The target is a bacterial DUF2958 domain-containing protein, possibly a single domain of a longer chain. Its sequence is: MNSITSAALDQLPLSEIERVTFYKRDELTTDLISCEVCAANRDWFFHEEAQGWQLLLNHLAALPGFDADWFAAVSQPPFERSETIAYQRQ

The binder is a 117-residue nanobody that starts as: EVQLVESGGGLVQPGRSLTLSCAASGSTVSWSFSGWYRQAPGKQRELVAAIYYDLILYADSVKGRFTISRDNAKNSIYLQMNSLRPEDTALYYCARRPEYDASDRYWGQGTQVTVSS

The two are predicted to dock like this:
């Protein structure tokens, strides 16, 4: 998804979110971060270059037990594949 | 176009401190990522410290010794390096990425830090 709006996030209520995973692909200079949100009936895919990325982060931060240290967990090592589960519904 | 210029490197003895600076010039932007990388000869470039929106990251090897900070008024970031060790010897690079920019992040040319007796 290349544009994230408040209207789009209304279609992704926190109560339907099952898992949030941040990951990055192997890049020489950028270490681009992506996010997979697994909801009850569909999976959502976002990337940090999308307009509205911070809206998504603010939305997800309201999940109970969301990992506030996800950025540190996904960022190391640099320029290598990495992933971290920031939220998992019990 | 934005340019990043590092300064503050040098030759220091083990146990001493240095402060690196990275000033951005060209245009005023909001930054989503600001970070320090380092590369020793024959090694891969590694991420030392970063600010990502309101989140801060340190490599395990520098936690408790290095501190990243940001001064928005001067469009600058800093790396305070305390208790320097010979293994901290490297070329240190500043990298920053504008908020809402689909382009790659900007890189400085690097400043050398050498820790030796």
């Amino acid at each position: 998804m290349n544009s994230i709006t408040s209207a789009a996030l209304d279609q992704l209520p926190l109560s339907e979110i099952e898992r949030v995973t941040f990951y990055k692909r192997d890049e020489l200079t950028t270490d681009l971060i992506s996010c997979e949100v697994c909801a009850a009936n569909r999976d959502w895919f976002f990337h940090e270059e999308a307009q509205g990325w911070q809206l998504l982060l603010n939305h997800l931060a309201a999940l109970p037990g969301f990992d506030a240290d996800w950025f540190a967990a996904v960022s190391q090592p640099p320029f290598e594949r990495s992933e971290t589960i920031a939220y998992q519904r019990q | 176009e934005v340019q990043l210029v590092e300064s503050g490197g040098g030759l220091v003895q083990p146990g001493r401190s240095l402060t690196l600076s990275c000033a951005a010039s060209g245009s005023t932007v909001s930054w989503s990522f600001s970070g320090w990388y380092r590369q020793a000869p024959g090694k891969q470039r590694e991420l030392v410290a970063a600010i990502y929106y309101d989140l801060i990251l340190y490599a395990d090897s520098v936690k408790g010794r290095f501190t990243i900070s940001r001064d928005n008024a001067k469009n600058s970031i800093y790396l305070q390096m305390n208790s320097l060790r010979p293994e901290d010897t490297a070329l240190y690079y500043c990298a920053r990425r504008p908020e809402y920019d689909a382009s790659d992040r900007y890189w400085g040319q690097g400043t050398q830090v050498t820790v030796s007796s």

With each chain numbered sequentially, the target's site comprises helical aromatics (Trp53, Trp70, Phe71), loops bearing acids (Asp31, Glu48, Glu49), and a loop presenting Gln76, Pro78 and Phe79. The nanobody meets the helices with Phe33 from CDR1 and Tyr52, Tyr53, Leu55 and Leu57 from CDR2. Its framework residues Tyr37, Arg45 and Trp107 gather around target Phe79, while Arg97 in CDR3 pairs with target Glu48.

All structures and binding changes here are computed from predicted interfaces rather than measured. Each design is built on, and compared with, the best so far, which I call the template.

## Design 1: R105I

With R105I installed, the nanobody is predicted to be an inferior binder. Arg105 in CDR3 only grazes target Asp31, yet with isoleucine the complex cannot be placed reliably. Even loosely positioned, a positive charge may be useful beside this acidic loop.

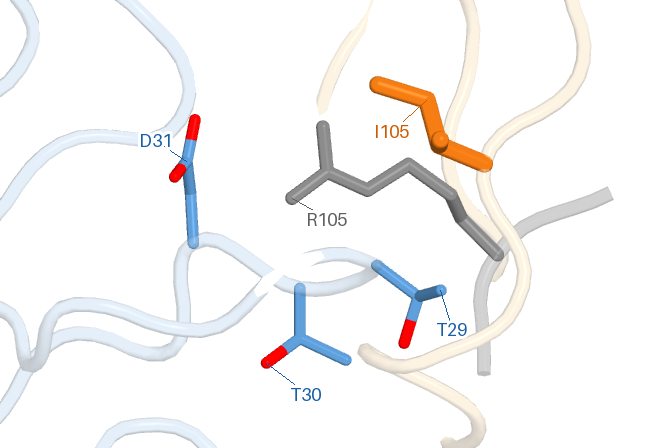
R105I near target Thr29, Thr30 and Asp31, with the old side chain gray, the new one orange and target residues blue. Throughout, dashed lines are the polar contacts of just the one model drawn; the text counts only contacts that most of the models share.

## Design 2: D101K/A102R

For the D101K/A102R variant, predicted affinity rises. Both original CDR3 residues skim target Glu49. Afterward Lys101 has no stable partner, Arg102 still only skims Glu49, and binder Leu47 gains packing against target Gln76. Removing an acid and adding two bases plausibly suits this acidic surface, though the contributions cannot be separated. The pair enters the template.

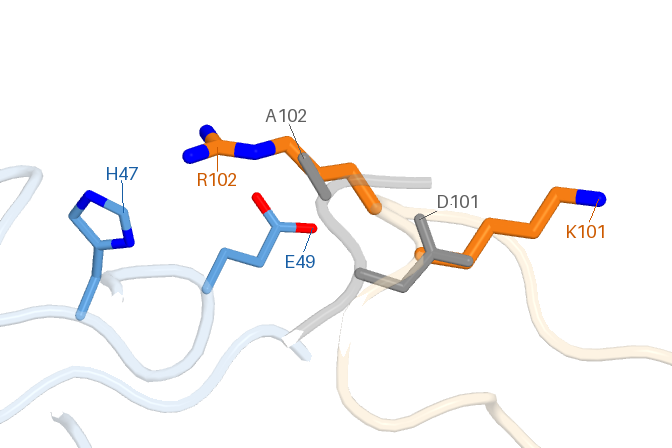
D101K/A102R beside target His47 and Glu49.

## Design 3: A50V/S103F

A50V/S103F leaves computed affinity sharply decreased. In the template, Ala50 lightly touches target Phe71 and Ser103 makes a backbone hydrogen bond to target Glu49. The variant has no dependable pose. Both side chains grow, so crowding at either position could be responsible.

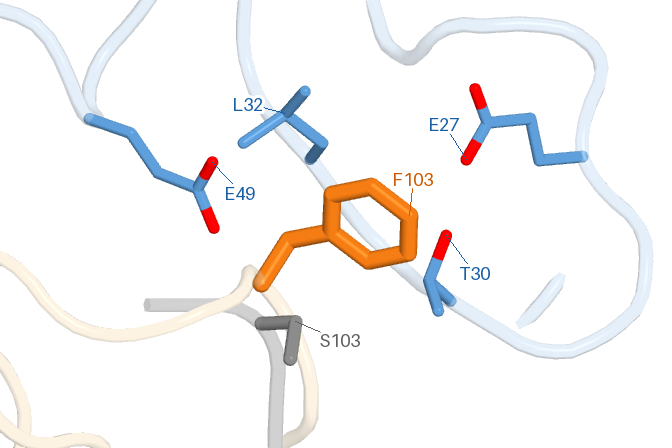
S103F with target Glu27, Thr30, Leu32 and Glu49.

## Design 4: Y52N

Y52N yields a binder expected to grip the target far less firmly. Binder Tyr52 hydrogen-bonds to target Glu48 and Trp53 while resting against Trp70 and Phe71. With asparagine, no convincing complex emerges. The amide is probably too short to reach those polar partners and too small to replace the ring.

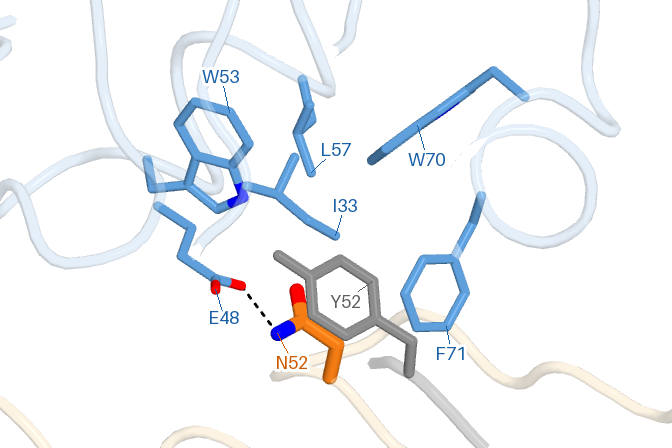
Y52N among target Ile33, Glu48, Trp53, Leu57, Trp70 and Phe71.

## Design 5: A50V/R97H

With A50V/R97H in place, the model gives a much poorer binder, with an uncertain pose. Valine again adds bulk near target Phe71, while histidine, short and mostly neutral, replaces the arginine that packs against and salt-bridges target Glu48. Either substitution could account for the loss.

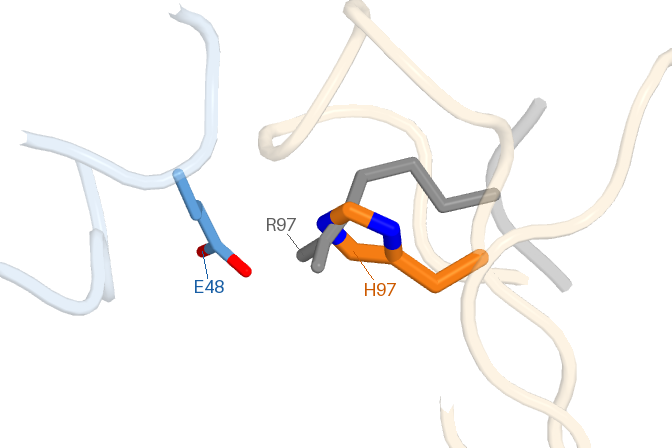
R97H beside target Glu48.

## Design 6: L57A

For L57A, predicted affinity stays about level. Binder Leu57 lies against target Phe71, Ala72 and Gln76, and alanine keeps all but Gln76. Binder Leu47 also loses its packing on target Gln76 and Pro78, as does binder Leu55 on Phe71. The full leucine seems dispensable here, but with nothing gained it stays in the template.

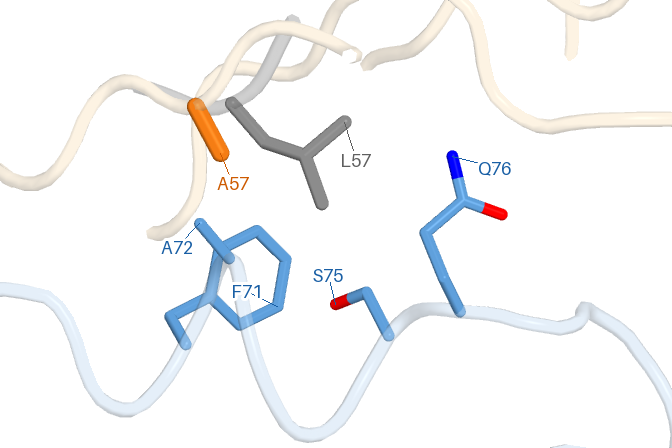
L57A against target Phe71, Ala72, Ser75 and Gln76.

## Design 7: R102N

R102N leaves modelled affinity decreased. Arginine and asparagine both just brush target Glu49, so direct contacts do not explain the difference. The lost positive charge may, since attraction to a carboxylate does not require close packing.

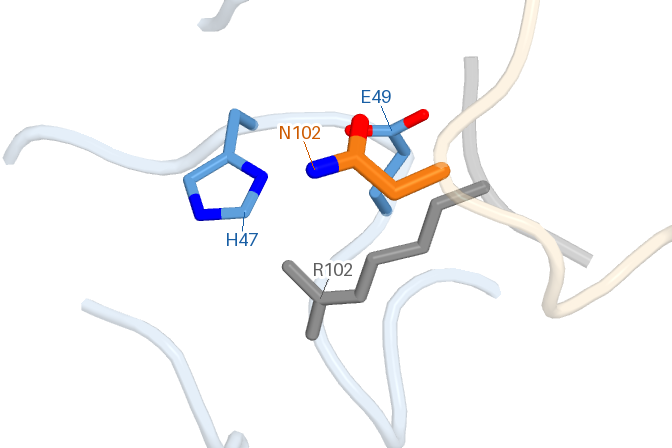
R102N near target His47 and Glu49.

## Design 8: Y52L/L57K

Y52L/L57K gives a binder predicted to hold the target much more weakly. Leucine cannot reproduce Tyr52's hydrogen bonds to target Glu48 and Trp53, and lysine brings a charge to where binder Leu57 meets target Phe71 and Ala72. No reliable pose remains, and both substitutions may contribute.

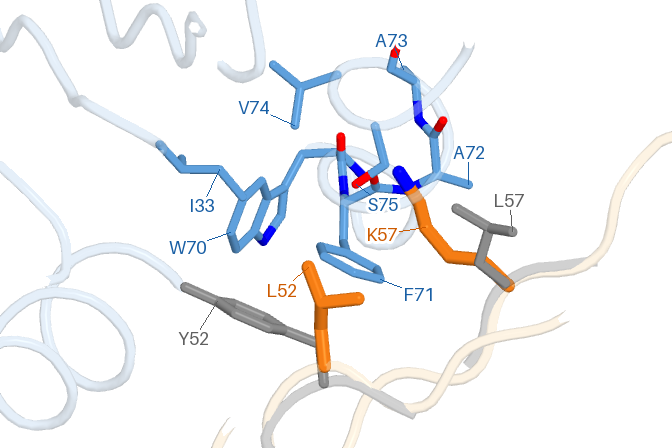
Y52L/L57K laid onto the earlier design's pose, near target Ile33 and Trp70 through Ser75.

## Design 9: A59T

With A59T installed, the nanobody is expected to be a weaker binder. Either residue makes only marginal contact with target Gln76, but binder Leu47 loses its packing on target Pro78. The branched threonine may disturb the neighbouring framework's fit.

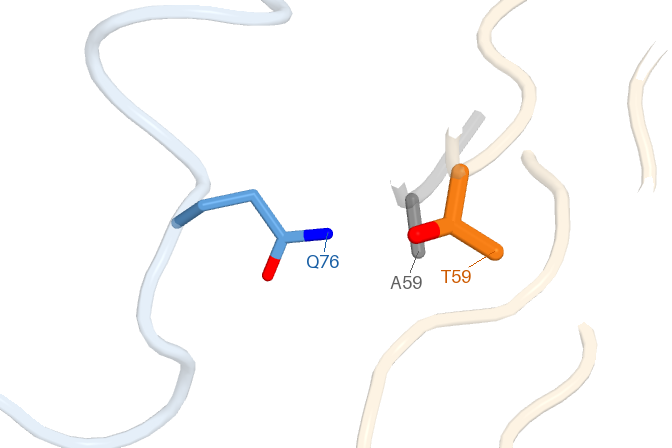
A59T beside target Gln76.

## Design 10: Y53E/R97G

For Y53E/R97G, computed affinity falls steeply, and the pose becomes unreliable. The binder gives up both the Tyr53 ring, which lies on target Trp53 and Gln54, and the Arg97 salt bridge to target Glu48. It also becomes more negative opposite an acidic site, which probably compounds the damage.

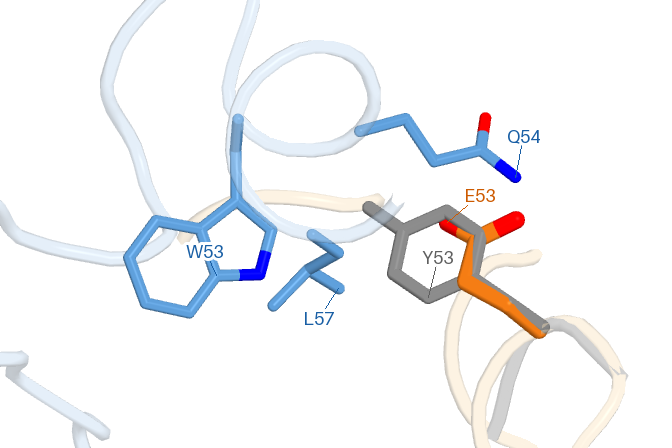
Y53E laid onto the earlier design's pose, with target Trp53, Gln54 and Leu57.

## Design 11: R97K

R97K leaves predicted affinity increased. The charge is retained but its partner changes: Arg97 packs and pairs with target Glu48, whereas Lys97 does so with Glu49. Binder Tyr100 also gains packing on target Trp53. My reading is that the slimmer cation lets CDR3 settle more comfortably. Lys97 joins the template.

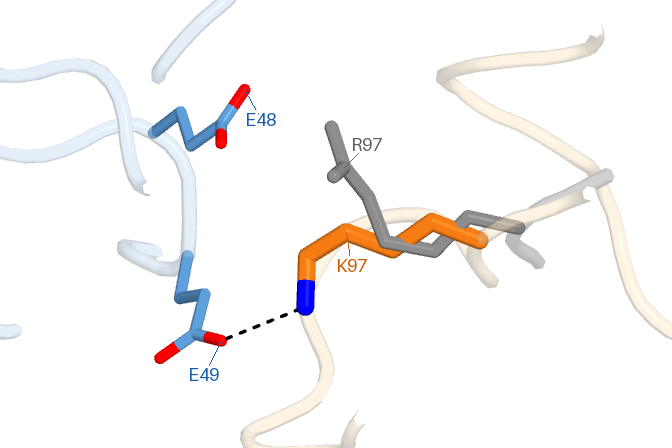
R97K with target Glu48 and Glu49.

## Design 12: F33V/R105K

F33V/R105K yields a binder modelled to grip far less firmly, with no trustworthy pose. Valine probably cannot replace the packing of binder Phe33 on target Phe71. Lysine keeps the charge at 105, where arginine grazes target Thr30 and Asp31, but it loses the guanidinium group and cannot be assumed harmless.

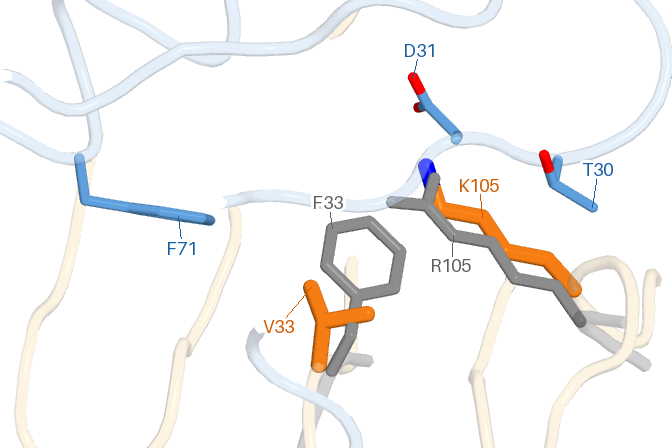
F33V/R105K with target Thr30, Asp31 and Phe71.

## Design 13: R102S/R105P

With R102S/R105P installed, the prediction is a markedly inferior binder. Locally things look reasonable: Ser102 hydrogen-bonds to target Glu49, against which Arg102 now packs in the template, and Pro105 sits on target Thr30, which Arg105 only brushes. However, binder Tyr37, Arg45 and Ala50 lose their packing on target Pro78, Phe79 and Phe71, respectively. Those losses and the removal of two positive charges apparently outweigh the new contacts.

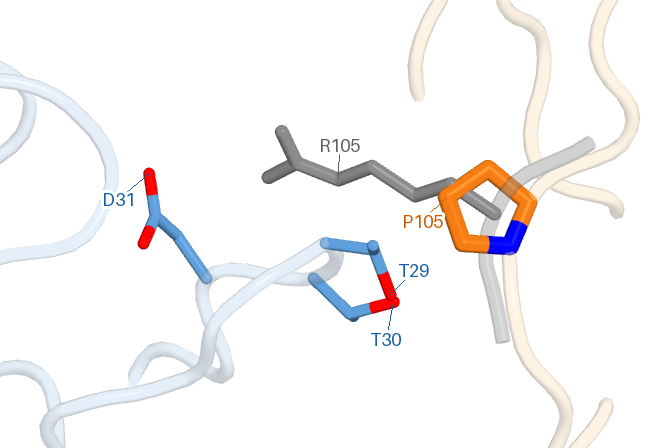
R105P near target Thr29, Thr30 and Asp31.

## Design 14: Y52W/R102Y

For Y52W/R102Y, expected affinity drops sharply, and the complex is poorly defined. Template Tyr52 fits among target Ile33, Glu48, Trp70 and Phe71, bonding to Glu48 and Trp53. Tryptophan is larger and lacks the hydroxyl, so it may not fit. Tyr102 also removes a positive charge next to target Glu49.

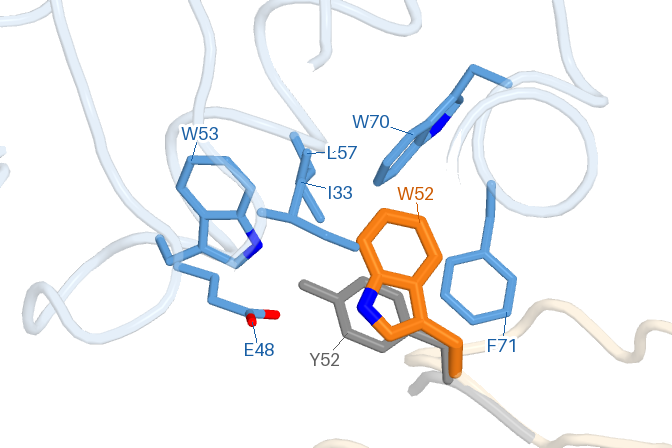
Y52W laid onto the earlier design's pose, among target Ile33, Glu48, Trp53, Trp70 and Phe71.

## Design 15: Y52W/L57Y

Y52W/L57Y leaves computed affinity greatly decreased, again without a credible pose. Tryptophan displaces the hydrogen-bonding Tyr52, and Tyr57 adds bulk where leucine meets target Phe71, Ala72 and Gln76. Y52W is not tested alone, but both its pairings fit the idea that an aromatic ring is not enough at 52.

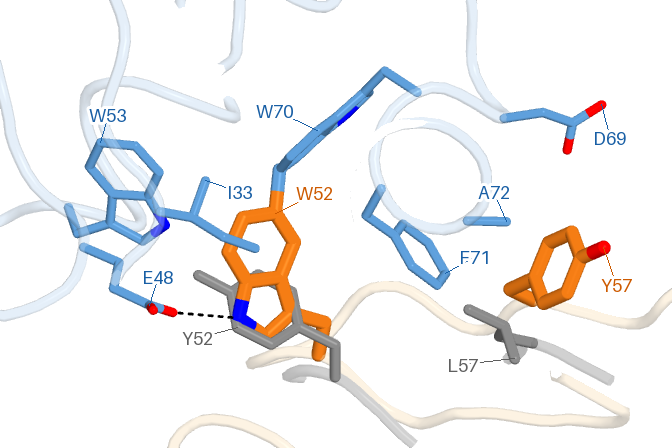
Y52W/L57Y with target Ile33, Glu48, Trp53 and Asp69 through Ala72.

## Design 16: E99A/S103G

E99A/S103G yields a binder predicted to grip the target more firmly. Ala99 has no lasting contact, giving up Glu99's hydrogen bond to target Gln54. Gly103 makes a backbone hydrogen bond to target Glu49, which Ser103 by now only grazes. Less negative charge, greater backbone freedom, or both may help. Both substitutions pass into the template.

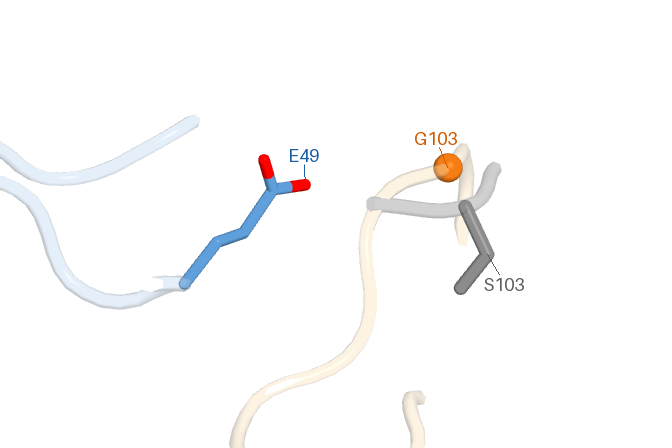
S103G beside target Glu49.

## Design 17: R105Y

With R105Y in place, the nanobody is computed to be a poorer binder. In this template Arg105 is fully engaged, hydrogen-bonding to the backbone of target Thr29 and Thr30 and packing against Asp31 in a salt bridge. Tyrosine merely rests on Thr30, apparently too little to compensate.

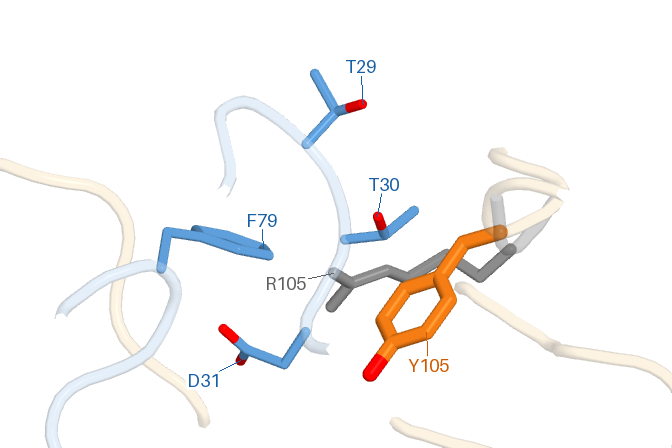
R105Y with target Thr29, Thr30, Asp31 and Phe79.

## Design 18: L57A/R105D

For L57A/R105D, predicted affinity falls a long way. Ala57 keeps target Phe71 and Ala72 but not Gln76, and Asp105 holds none of arginine's partners. Binder Leu47 and Tyr100 lose packing on target Gln76 and Gln51, respectively, and the bond from Gly103 to target Glu49 goes too. Since L57A alone is neutral on an earlier template, I suspect the charge reversal beside target Asp31.

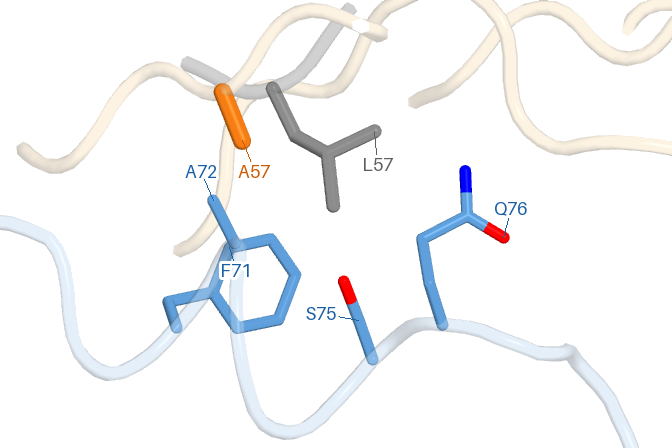
L57A near target Phe71, Ala72, Ser75 and Gln76.

## Design 19: G103D

G103D leaves modelled affinity much decreased. The backbone hydrogen bond to target Glu49 dwindles to a glancing contact, and binder Ala50 comes off target Phe71. Aspartate probably repels the glutamate, and may also restrict a loop shape that glycine allows.

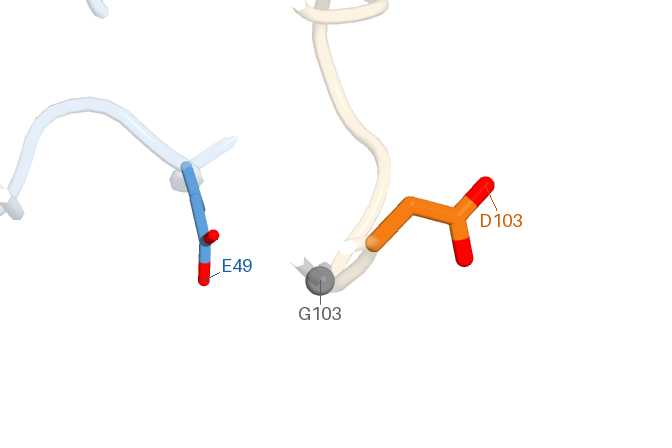
G103D beside target Glu49.

## The resulting nanobody

The best is design 16, carrying R97K/E99A/D101K/A102R/S103G. It has a confidently modelled interface and is predicted to bind far better than the start. Its sequence is: EVQLVESGGGLVQPGRSLTLSCAASGSTVSWSFSGWYRQAPGKQRELVAAIYYDLILYADSVKGRFTISRDNAKNSIYLQMNSLRPEDTALYYCARKPAYKRGDRYWGQGTQVTVSS

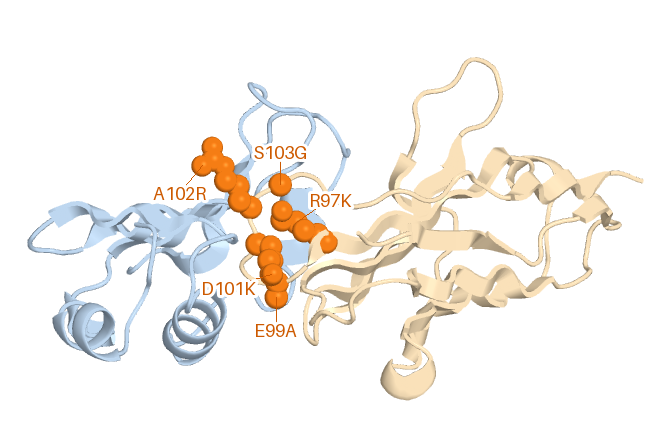
The whole final complex, with the target pale blue, the binder pale orange and side chains that differ from the start as orange spheres.

## What this target wants

The predictions favor keeping an aromatic core against the target's helices. Binder Tyr52 is the clearest case, with a ring for target Ile33, Trp70 and Phe71 and hydrogen bonds for Glu48 and Trp53. Every design replacing it fares far worse. Binder Phe33 and Tyr53 also look worth keeping, though each is changed only alongside another residue. Binder Tyr37, Arg45, Leu47 and Trp107 cover the target loop from Gln76 to Phe79 and remain untested.

Against the acidic loops, the predictions favor a positively charged CDR3: Lys97 and Arg102 toward target Glu49, and Arg105 toward target Asp31 and the neighbouring backbone. Gly103, introduced together with Ala99, supplies a backbone bond to target Glu49. Elsewhere on the binder, alanine is preferred at 59 and probably at 50, while 57 accepts leucine or alanine.

The changes to avoid, by these predictions, are acids at binder positions 103 and 105, loss of the CDR3 positive charges, added bulk at 50 or 59, and any replacement of Tyr52.